Biochemist: The target is RNA polymerase subunit sigma-70 from Clostridium, possibly just one domain of it: MNDKDIIQGILRKDTSALNNLIDKYGSIIYNVIASVLNGSHENSSIDECVDDVLLCLWNNIDCFSIDKGVLKNWIIVVAKNKALTYKKKLKKDLQNVELESTQINSNENIEESYLEKDRLNEAMILLNNLDEVDKEIFKARYFEDKSISAIAKDLNLSKMAVYNRLSRGRKKLKKIISDKNIELIL

The starting minibinder, our first template, has 68 residues: SPYWVRLARRRIEKVEDEDLRRKALRVLELVAQGNRKGRIEIRIVKQIVPKKAPELTPVIFILQIMSQ

Predicted structure:
Amino acid sequence: MNDKDIIQGILRKDTSALNNLIDKYGSIIYNVIASVLNGSHENSSIDECVDDVLLCLWNNIDCFSIDKGVLKNWIIVVAKNKALTYKKKLKKDLQNVELESTQINSNENIEESYLEKDRLNEAMILLNNLDEVDKEIFKARYFEDKSISAIAKDLNLSKMAVYNRLSRGRKKLKKIISDKNIELIL
Amino acid sequence: SPYWVRLARRRIEKVEDEDLRRKALRVLELVAQGNRKGRIEIRIVKQIVPKKAPELTPVIFILQIMSQ
């Protein structure tokens, strides 16, 4: 498993090459991120940051040239830069004090494409087990791919409120999925 | 194996695109085993699903929930 083989496998979009990268460089990526995200309030972000680094390497491996550099050093730079971005966001979040409130915006809307609506409707059976605010959060997070920051802004909630609702809602959905109630969507 | 895993596997096995089917089956195995590599591989599969097998969208959602 040399670096050239890893790079070529990722260029071919072969996920086994990503596993080879994780096996070779995963500890280095984690250690770089943990050295930057070293506060007690930051530790919960380390795993998410590791995943973002891995996805960044996957999507951008063509930006690296084996002829011009060492893959390890490039991975370290990507990991450090991503961790610094996380640290800045976490520092900003800690300094912002917002009243946690539930304001229900009037719904903007309904003009989704009907193809996307059909696929969303199949998943909404599971989401109907959540209250209306949580349904909107899960829809935005998992089907509209919005960041936690964007969801918080759109719904006029704190980022912490969105995170907590996601955490509790995932626990509810896991139980429902495990209890065989998912036959209606599979 | 858990019932939700067997149901998800049946849906994934119906996917015609061989590469996506293989990747999605791999993700299902990783998530069912509690292997954290499933979290990143599911994000990769999610990029492909809208174009090649949008019918997997509910399965991808279930995998995301169970991976966390």
């Amino acid at each position: 498993m040399n670096d050239k083989d890893i790079i070529q496998g990722i260029l071919r979009k072969d996920t086994s090459a990503l596993n080879n990268l994780i096996d070779k460089y995963g500890s280095i990526i984690y250690n770089v991120i943990a050295s930057v995200l070293n506060g007690s309030h930051e530790n919960s972000s380390i795993d998410e940051c590791v995943d973002d680094v891995l996805l960044c390497l996957w999507n951008n491996i063509d930006c690296f040239s084996i002829d011009k550099g060492v893959l390890k050093n490039w991975i370290i730079v990507v990991a450090k830069n991503k961790a610094l971005t996380y640290k800045k966001k976490l520092k900003k979040d800690l300094q912002n004090v917002e009243l946690e409130s539930t304001q229900i915006n009037s719904n903007e809307n309904i003009e989704e494409s009907y193809l996307e609506k059909d696929r969303l409707n199949e998943a909404m059976i599971l989401l109907n087990n959540l209250d209306e605010v949580d349904k909107e959060i899960f829809k935005a997070r998992y089907f509209e791919d919005k960041s936690i920051s964007a969801i918080a802004k759109d719904l006029n909630l704190s980022k912490m409120a969105v995170y907590n609702r996601l955490s509790r809602g995932r626990k509810k959905l896991k139980k429902i999925i495990s209890d065989k109630n998912i036959e209606l969507i599979l | 194996s858990p019932y939700w895993v067997r149901l998800a596997r049946r849906r994934i096995e119906k996917v015609e695109d061989e590469d996506l089917r293989r990747k999605a089956l791999r993700v299902l195995e990783l998530v069912a085993q509690g292997n954290r590599k499933g979290r990143i591989e599911i994000r990769i599969v999610k990029q492909i699903v809208p174009k090649k097998a949008p019918e997997l969208t509910p399965v991808i959602f279930i995998l995301q929930i169970m991976s966390q």

Where do they meet?

Structural biologist: Binder helix 3 lies against the target's L18, N19, W58 and acidic D23, D51 and D52. Helix 4 sits in a hydrophobic patch around F138, Y142, F143 and I177, while helix 1 covers the target's C-terminal end. Every structure and binding effect here comes from computation, not experiment.

Biochemist: The first candidate has L30R and P58I. Binder L30, in helix 2, has no steady contact, and P58, in helix 4, rests on the target's E122. Does binding rise?

Structural biologist: Yes, it is predicted to rise, and this becomes the template. I58 reaches the target's A123 and I185 as well as E122, while R30 only grazes N19. Isoleucine probably fills more space and suits a helix better than proline, though neither change is tested alone.

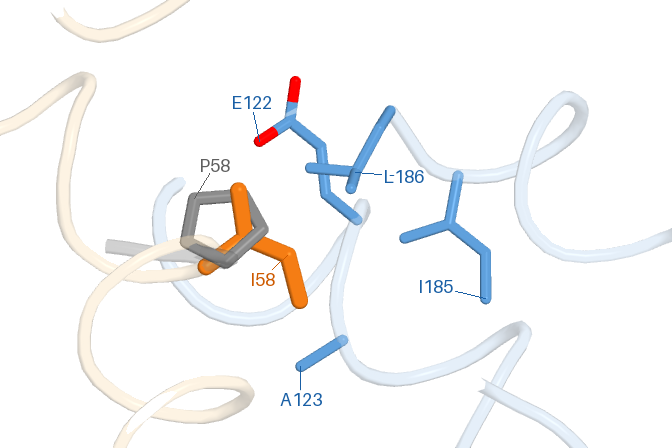
P58I near target E122, A123, I185 and L186, with the old side chain gray, the new one orange and target residues blue. These views use one predicted model apiece and draw its polar contacts as dashes; the text counts only contacts that most of the models share.

Biochemist: Next come K37E and M66L. Binder K37, in helix 3, touches the target's N19 and forms a salt bridge with D23; M66, in helix 4, lies on K174 and I177. What is the net effect?

Structural biologist: A predicted loss, so the template stays. L66 keeps the same partners, but E37 loses the bridge. Reversing the charge near an aspartate is the likelier cause.

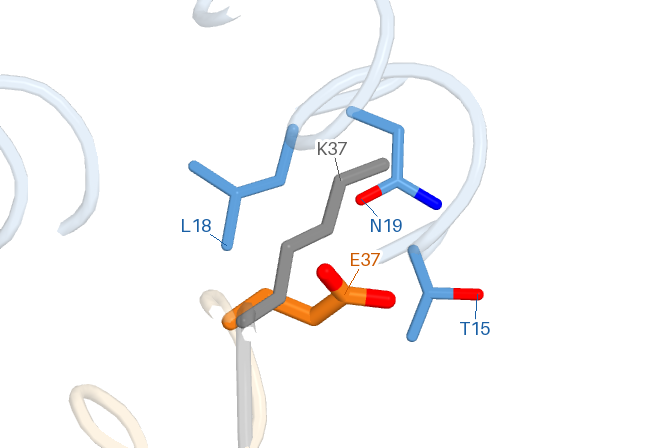
K37E near target T15, L18 and N19, with the old binder laid onto the new pose.

Biochemist: In helix 3, binder E41 hydrogen-bonds to the target's N19, and K46 bonds to the Y142 backbone and pairs with D145. Would E41K with K46Q bind any differently?

Structural biologist: Yes, far more weakly in the model. K41 still bonds to N19 and adds T15, whereas Q46 merely brushes D145. I suspect the loss of lysine's charge and reach at 46.

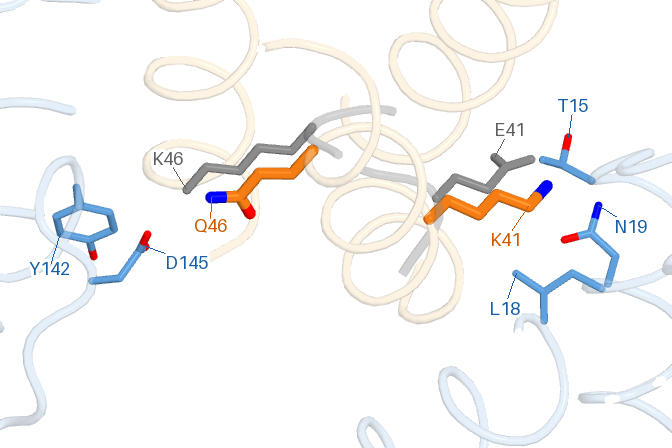
E41K and K46Q with target T15, L18, N19, Y142 and D145.

Biochemist: Take W4L with K46A. Binder W4, in helix 1, covers the target's I177 and I182, and K46 holds Y142 and D145. Stronger or weaker?

Structural biologist: Much weaker, by prediction. L4 hardly reaches I177, and A46 has no lasting contact. Both replacements of K46 accompany large losses, which points to that lysine, although the smaller side chain at 4 may contribute.

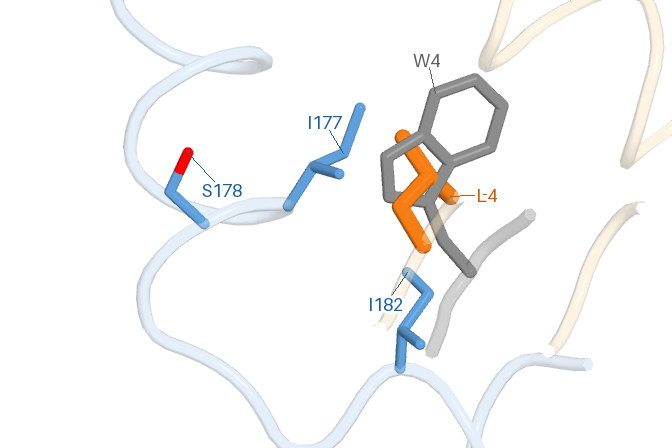
W4L beside target I177, S178 and I182.

Biochemist: Now R11Y and R26Y. Binder R11, in helix 1, pairs with the target's E122 and bonds to the backbone of I185 and L186. R26, in helix 2, bonds to T15 and S16. Does binding go up?

Structural biologist: No, computed binding falls. Y11 only skims E122 and L186, and Y26 bonds to N19 instead. Tyrosine probably cannot replace arginine's charge and its several hydrogen-bond donors.

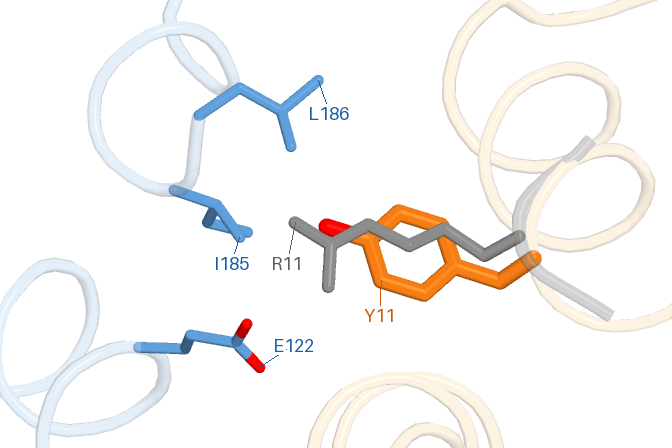
R11Y beside target E122, I185 and L186.

Biochemist: Binder L7, in helix 1, touches the target's I182, E183 and L186; I62, in helix 4, touches I177 and L186. What do L7V and I62S do overall?

Structural biologist: They bring a predicted loss. V7 keeps its partners, but S62 retains only I177. A small polar residue probably covers this hydrophobic surface poorly.

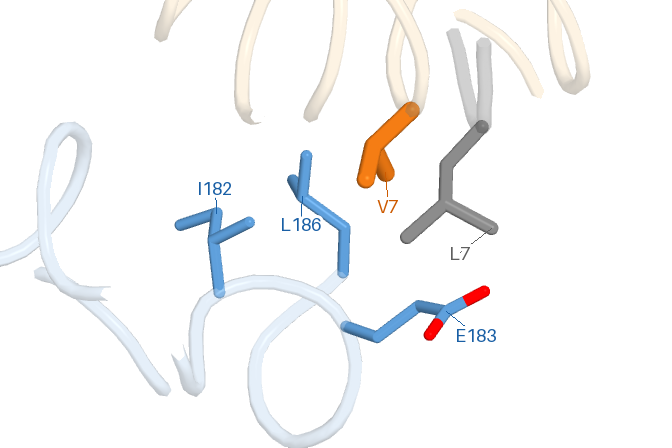
L7V against target I182, E183 and L186.

Biochemist: Would Y3M with I58R make a difference? Binder Y3, in helix 1, lies on the target's K180 and bonds to E183, while I58 sits against E122, A123 and I185.

Structural biologist: Yes, modelled binding is far weaker. M3 trades its partners for I182. R58 gains backbone hydrogen bonds to E122, I185 and L186, but binder R11 loses its links to E122 and I185. The two arginines may compete, though losing Y3 could matter too.

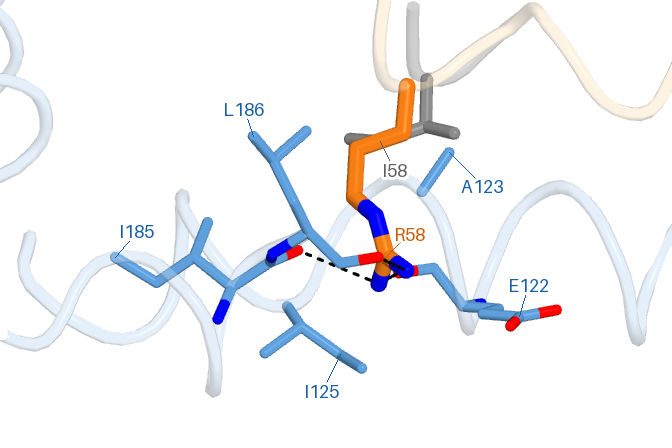
I58R among target E122, A123, I125, I185 and L186.

Biochemist: Binder I48, in helix 3, makes no regular contact, and Q64, in helix 4, leans on the target's Y142. Is I48E with Q64M stronger or weaker?

Structural biologist: Neither; it is predicted to be about on par, and the template stands. E48 stays clear of the target and M64 still leans on Y142, so the interface seems little altered.

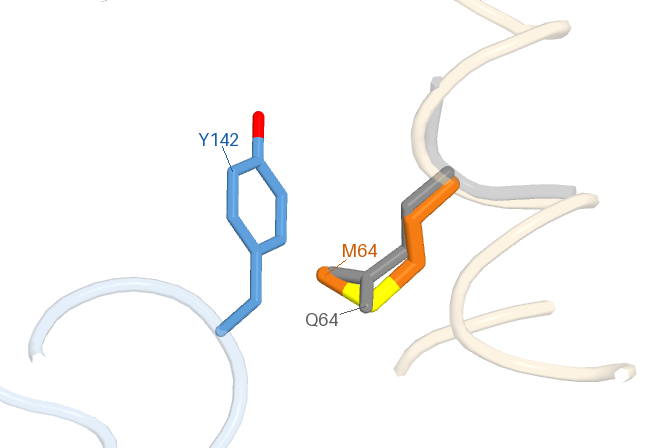
Q64M next to target Y142.

Biochemist: Then R30F and F61Y. Binder R30 grazes the target's N19, and F61, in helix 4, nestles among L126, L127, F138, Y142 and F143. Does binding increase?

Structural biologist: No, it drops sharply in the prediction. F30 has no stable contact, Y61 keeps only Y142 and F143, and nearby binder I65 loses F138, Y142 and R170. The added hydroxyl probably fits badly in this nonpolar pocket and unseats helix 4.

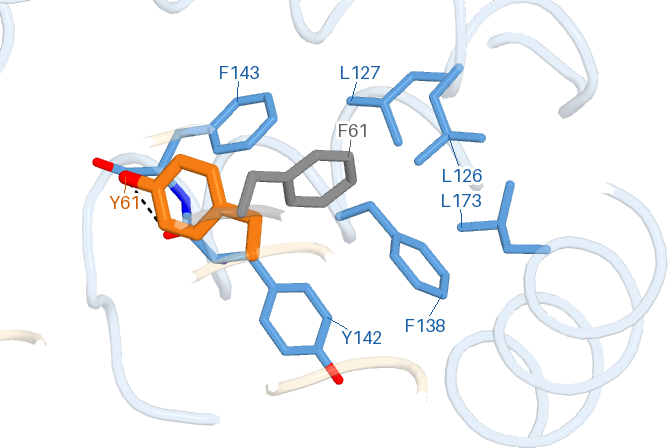
F61Y with target L126, L127, F138, Y142, F143 and L173.

Biochemist: What is the net result of R11H with K37E? Binder R11 holds the target's E122 and C-terminal backbone, and K37 pairs with D23.

Structural biologist: A computed loss. H11 makes no persistent contact, and E37 touches I22 but brings its negative charge close to D23. Each change removes a salt bridge, so either could be responsible.

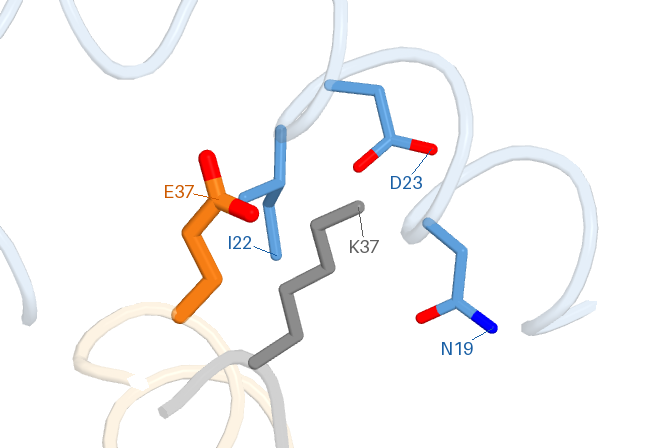
K37E beside target N19, I22 and D23.

Biochemist: Would L7K with E41L alter binding? Binder L7 lies on the target's I182, E183 and L186, and E41 bonds to N19.

Structural biologist: Yes, it is expected to weaken. K7 keeps only L186, and L41 touches T15 but cannot bond to N19 through its side chain. Each seems to put the wrong polarity in its spot.

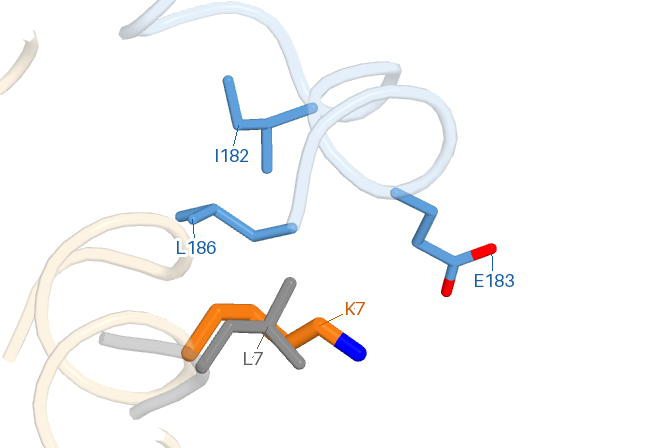
L7K near target I182, E183 and L186.

Biochemist: Consider R11Y with R39Y. Binder R11 links to the target's E122, I185 and L186, while R39, in helix 3, just brushes D47 in this template. Stronger or weaker?

Structural biologist: Weaker, as modelled. Y11 hydrogen-bonds to E122, and Y39 both bonds to and rests on D47. Those neutral contacts apparently fail to make up for the arginines; every candidate replacing R11 has fared worse.

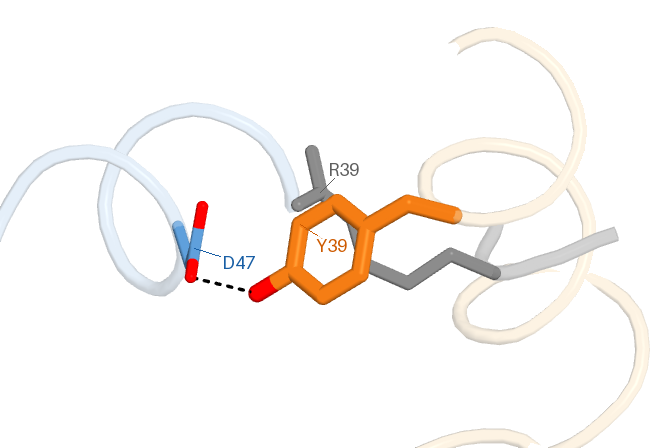
R39Y next to target D47.

Biochemist: Now K37R and P50F, both in helix 3. Binder K37 touches the target's N19 and pairs with D23, and P50 has no steady partner. Does binding rise?

Structural biologist: Yes, predicted binding rises, and both changes enter the template. R37 keeps the D23 bridge, while F50 lightly touches Y142 and F143. The contacts explain little, but removing a proline may help the helix.

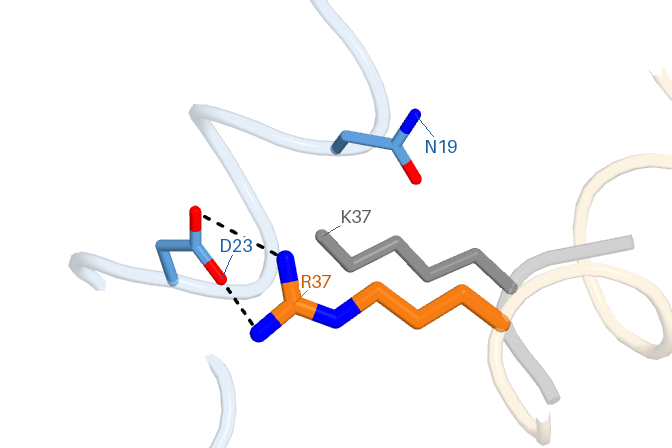
K37R beside target N19 and D23.

Biochemist: Binder R30 grazes the target's N19, and I44, in helix 3, lies on L18 and W58. What is the net effect of R30Y with I44W?

Structural biologist: Essentially none is predicted, so neither is kept. Y30 also grazes N19, and W44 keeps L18 while exchanging W58 for T15. The larger ring seems to shift contact without improving it.

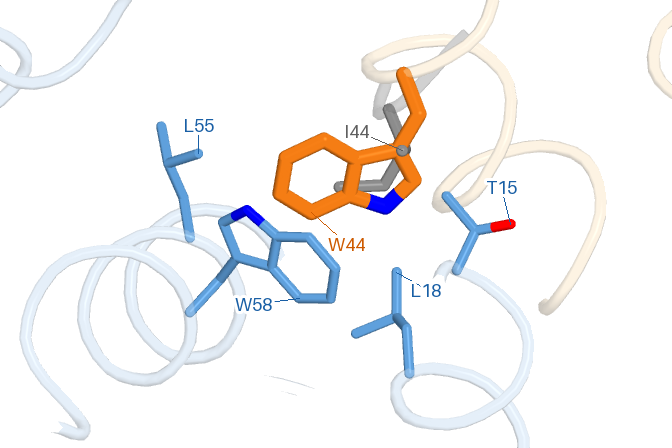
I44W among target T15, L18, L55 and W58.

Biochemist: Would R37K with F50N bind differently? Binder R37 pairs with the target's D23, and F50 lightly touches Y142 and F143.

Structural biologist: Yes, more strongly in the model, and both are kept. K37 holds the bridge and adds N19 and I22, while N50 has no steady contact. With lysine restored, only P50N separates this from the earlier proline-containing template. The benefit may lie in the binder's backbone, since no direct contact explains it.

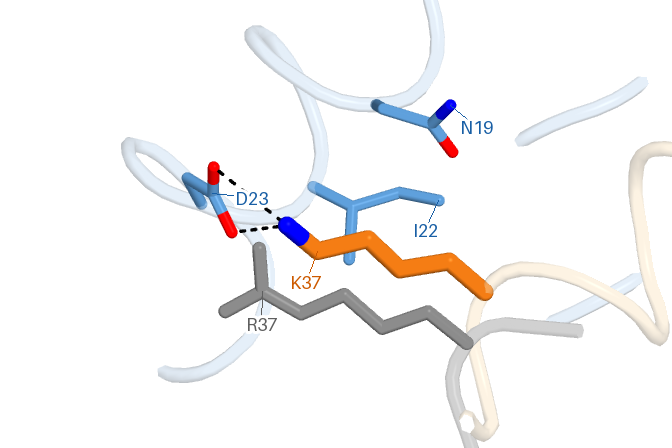
R37K beside target N19, I22 and D23.

Biochemist: Which design is best overall?

Structural biologist: That last one. It differs from the start by L30R, P50N and P58I, and is predicted to bind far better, with a confidently modelled interface: SPYWVRLARRRIEKVEDEDLRRKALRVLERVAQGNRKGRIEIRIVKQIVNKKAPELTIVIFILQIMSQ

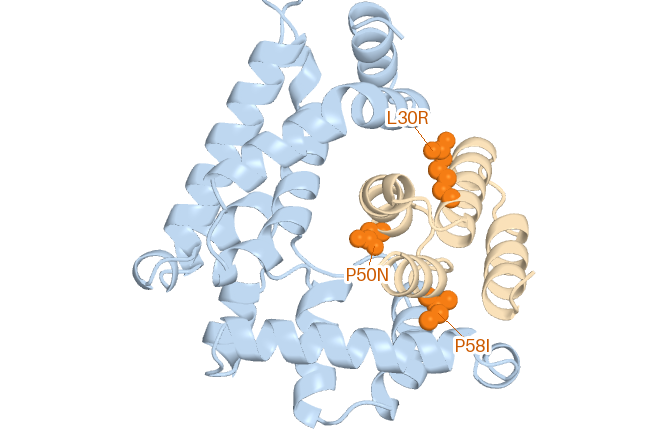
The final complex, with the target pale blue, the binder pale orange and side chains that differ from the start as orange spheres.

Biochemist: So what does this target want from a binder?

Structural biologist: The predictions favor a hydrophobic helix 4, with F61 and I65 in the pocket around the target's F138, Y142 and L173, flanked by I58, I62 and M66. Binder W4 and L7 cover the target's I177 and L186, and I40 and I44 cover L18.

Around these, they favor positive side chains facing the target's acids: binder R11 at E122, K46 at D145, lysine or arginine at 37 by D23, and R39 and R43 at D51 and D52. Position 41 seems to suit a hydrogen-bonding partner for N19, and 50 does better without proline.

Because changes come in pairs, individual blame is inferred, but the predictions argue against replacing R11 or K46, an acid at 37, arginine at 58, and polar groups at 61 or 62.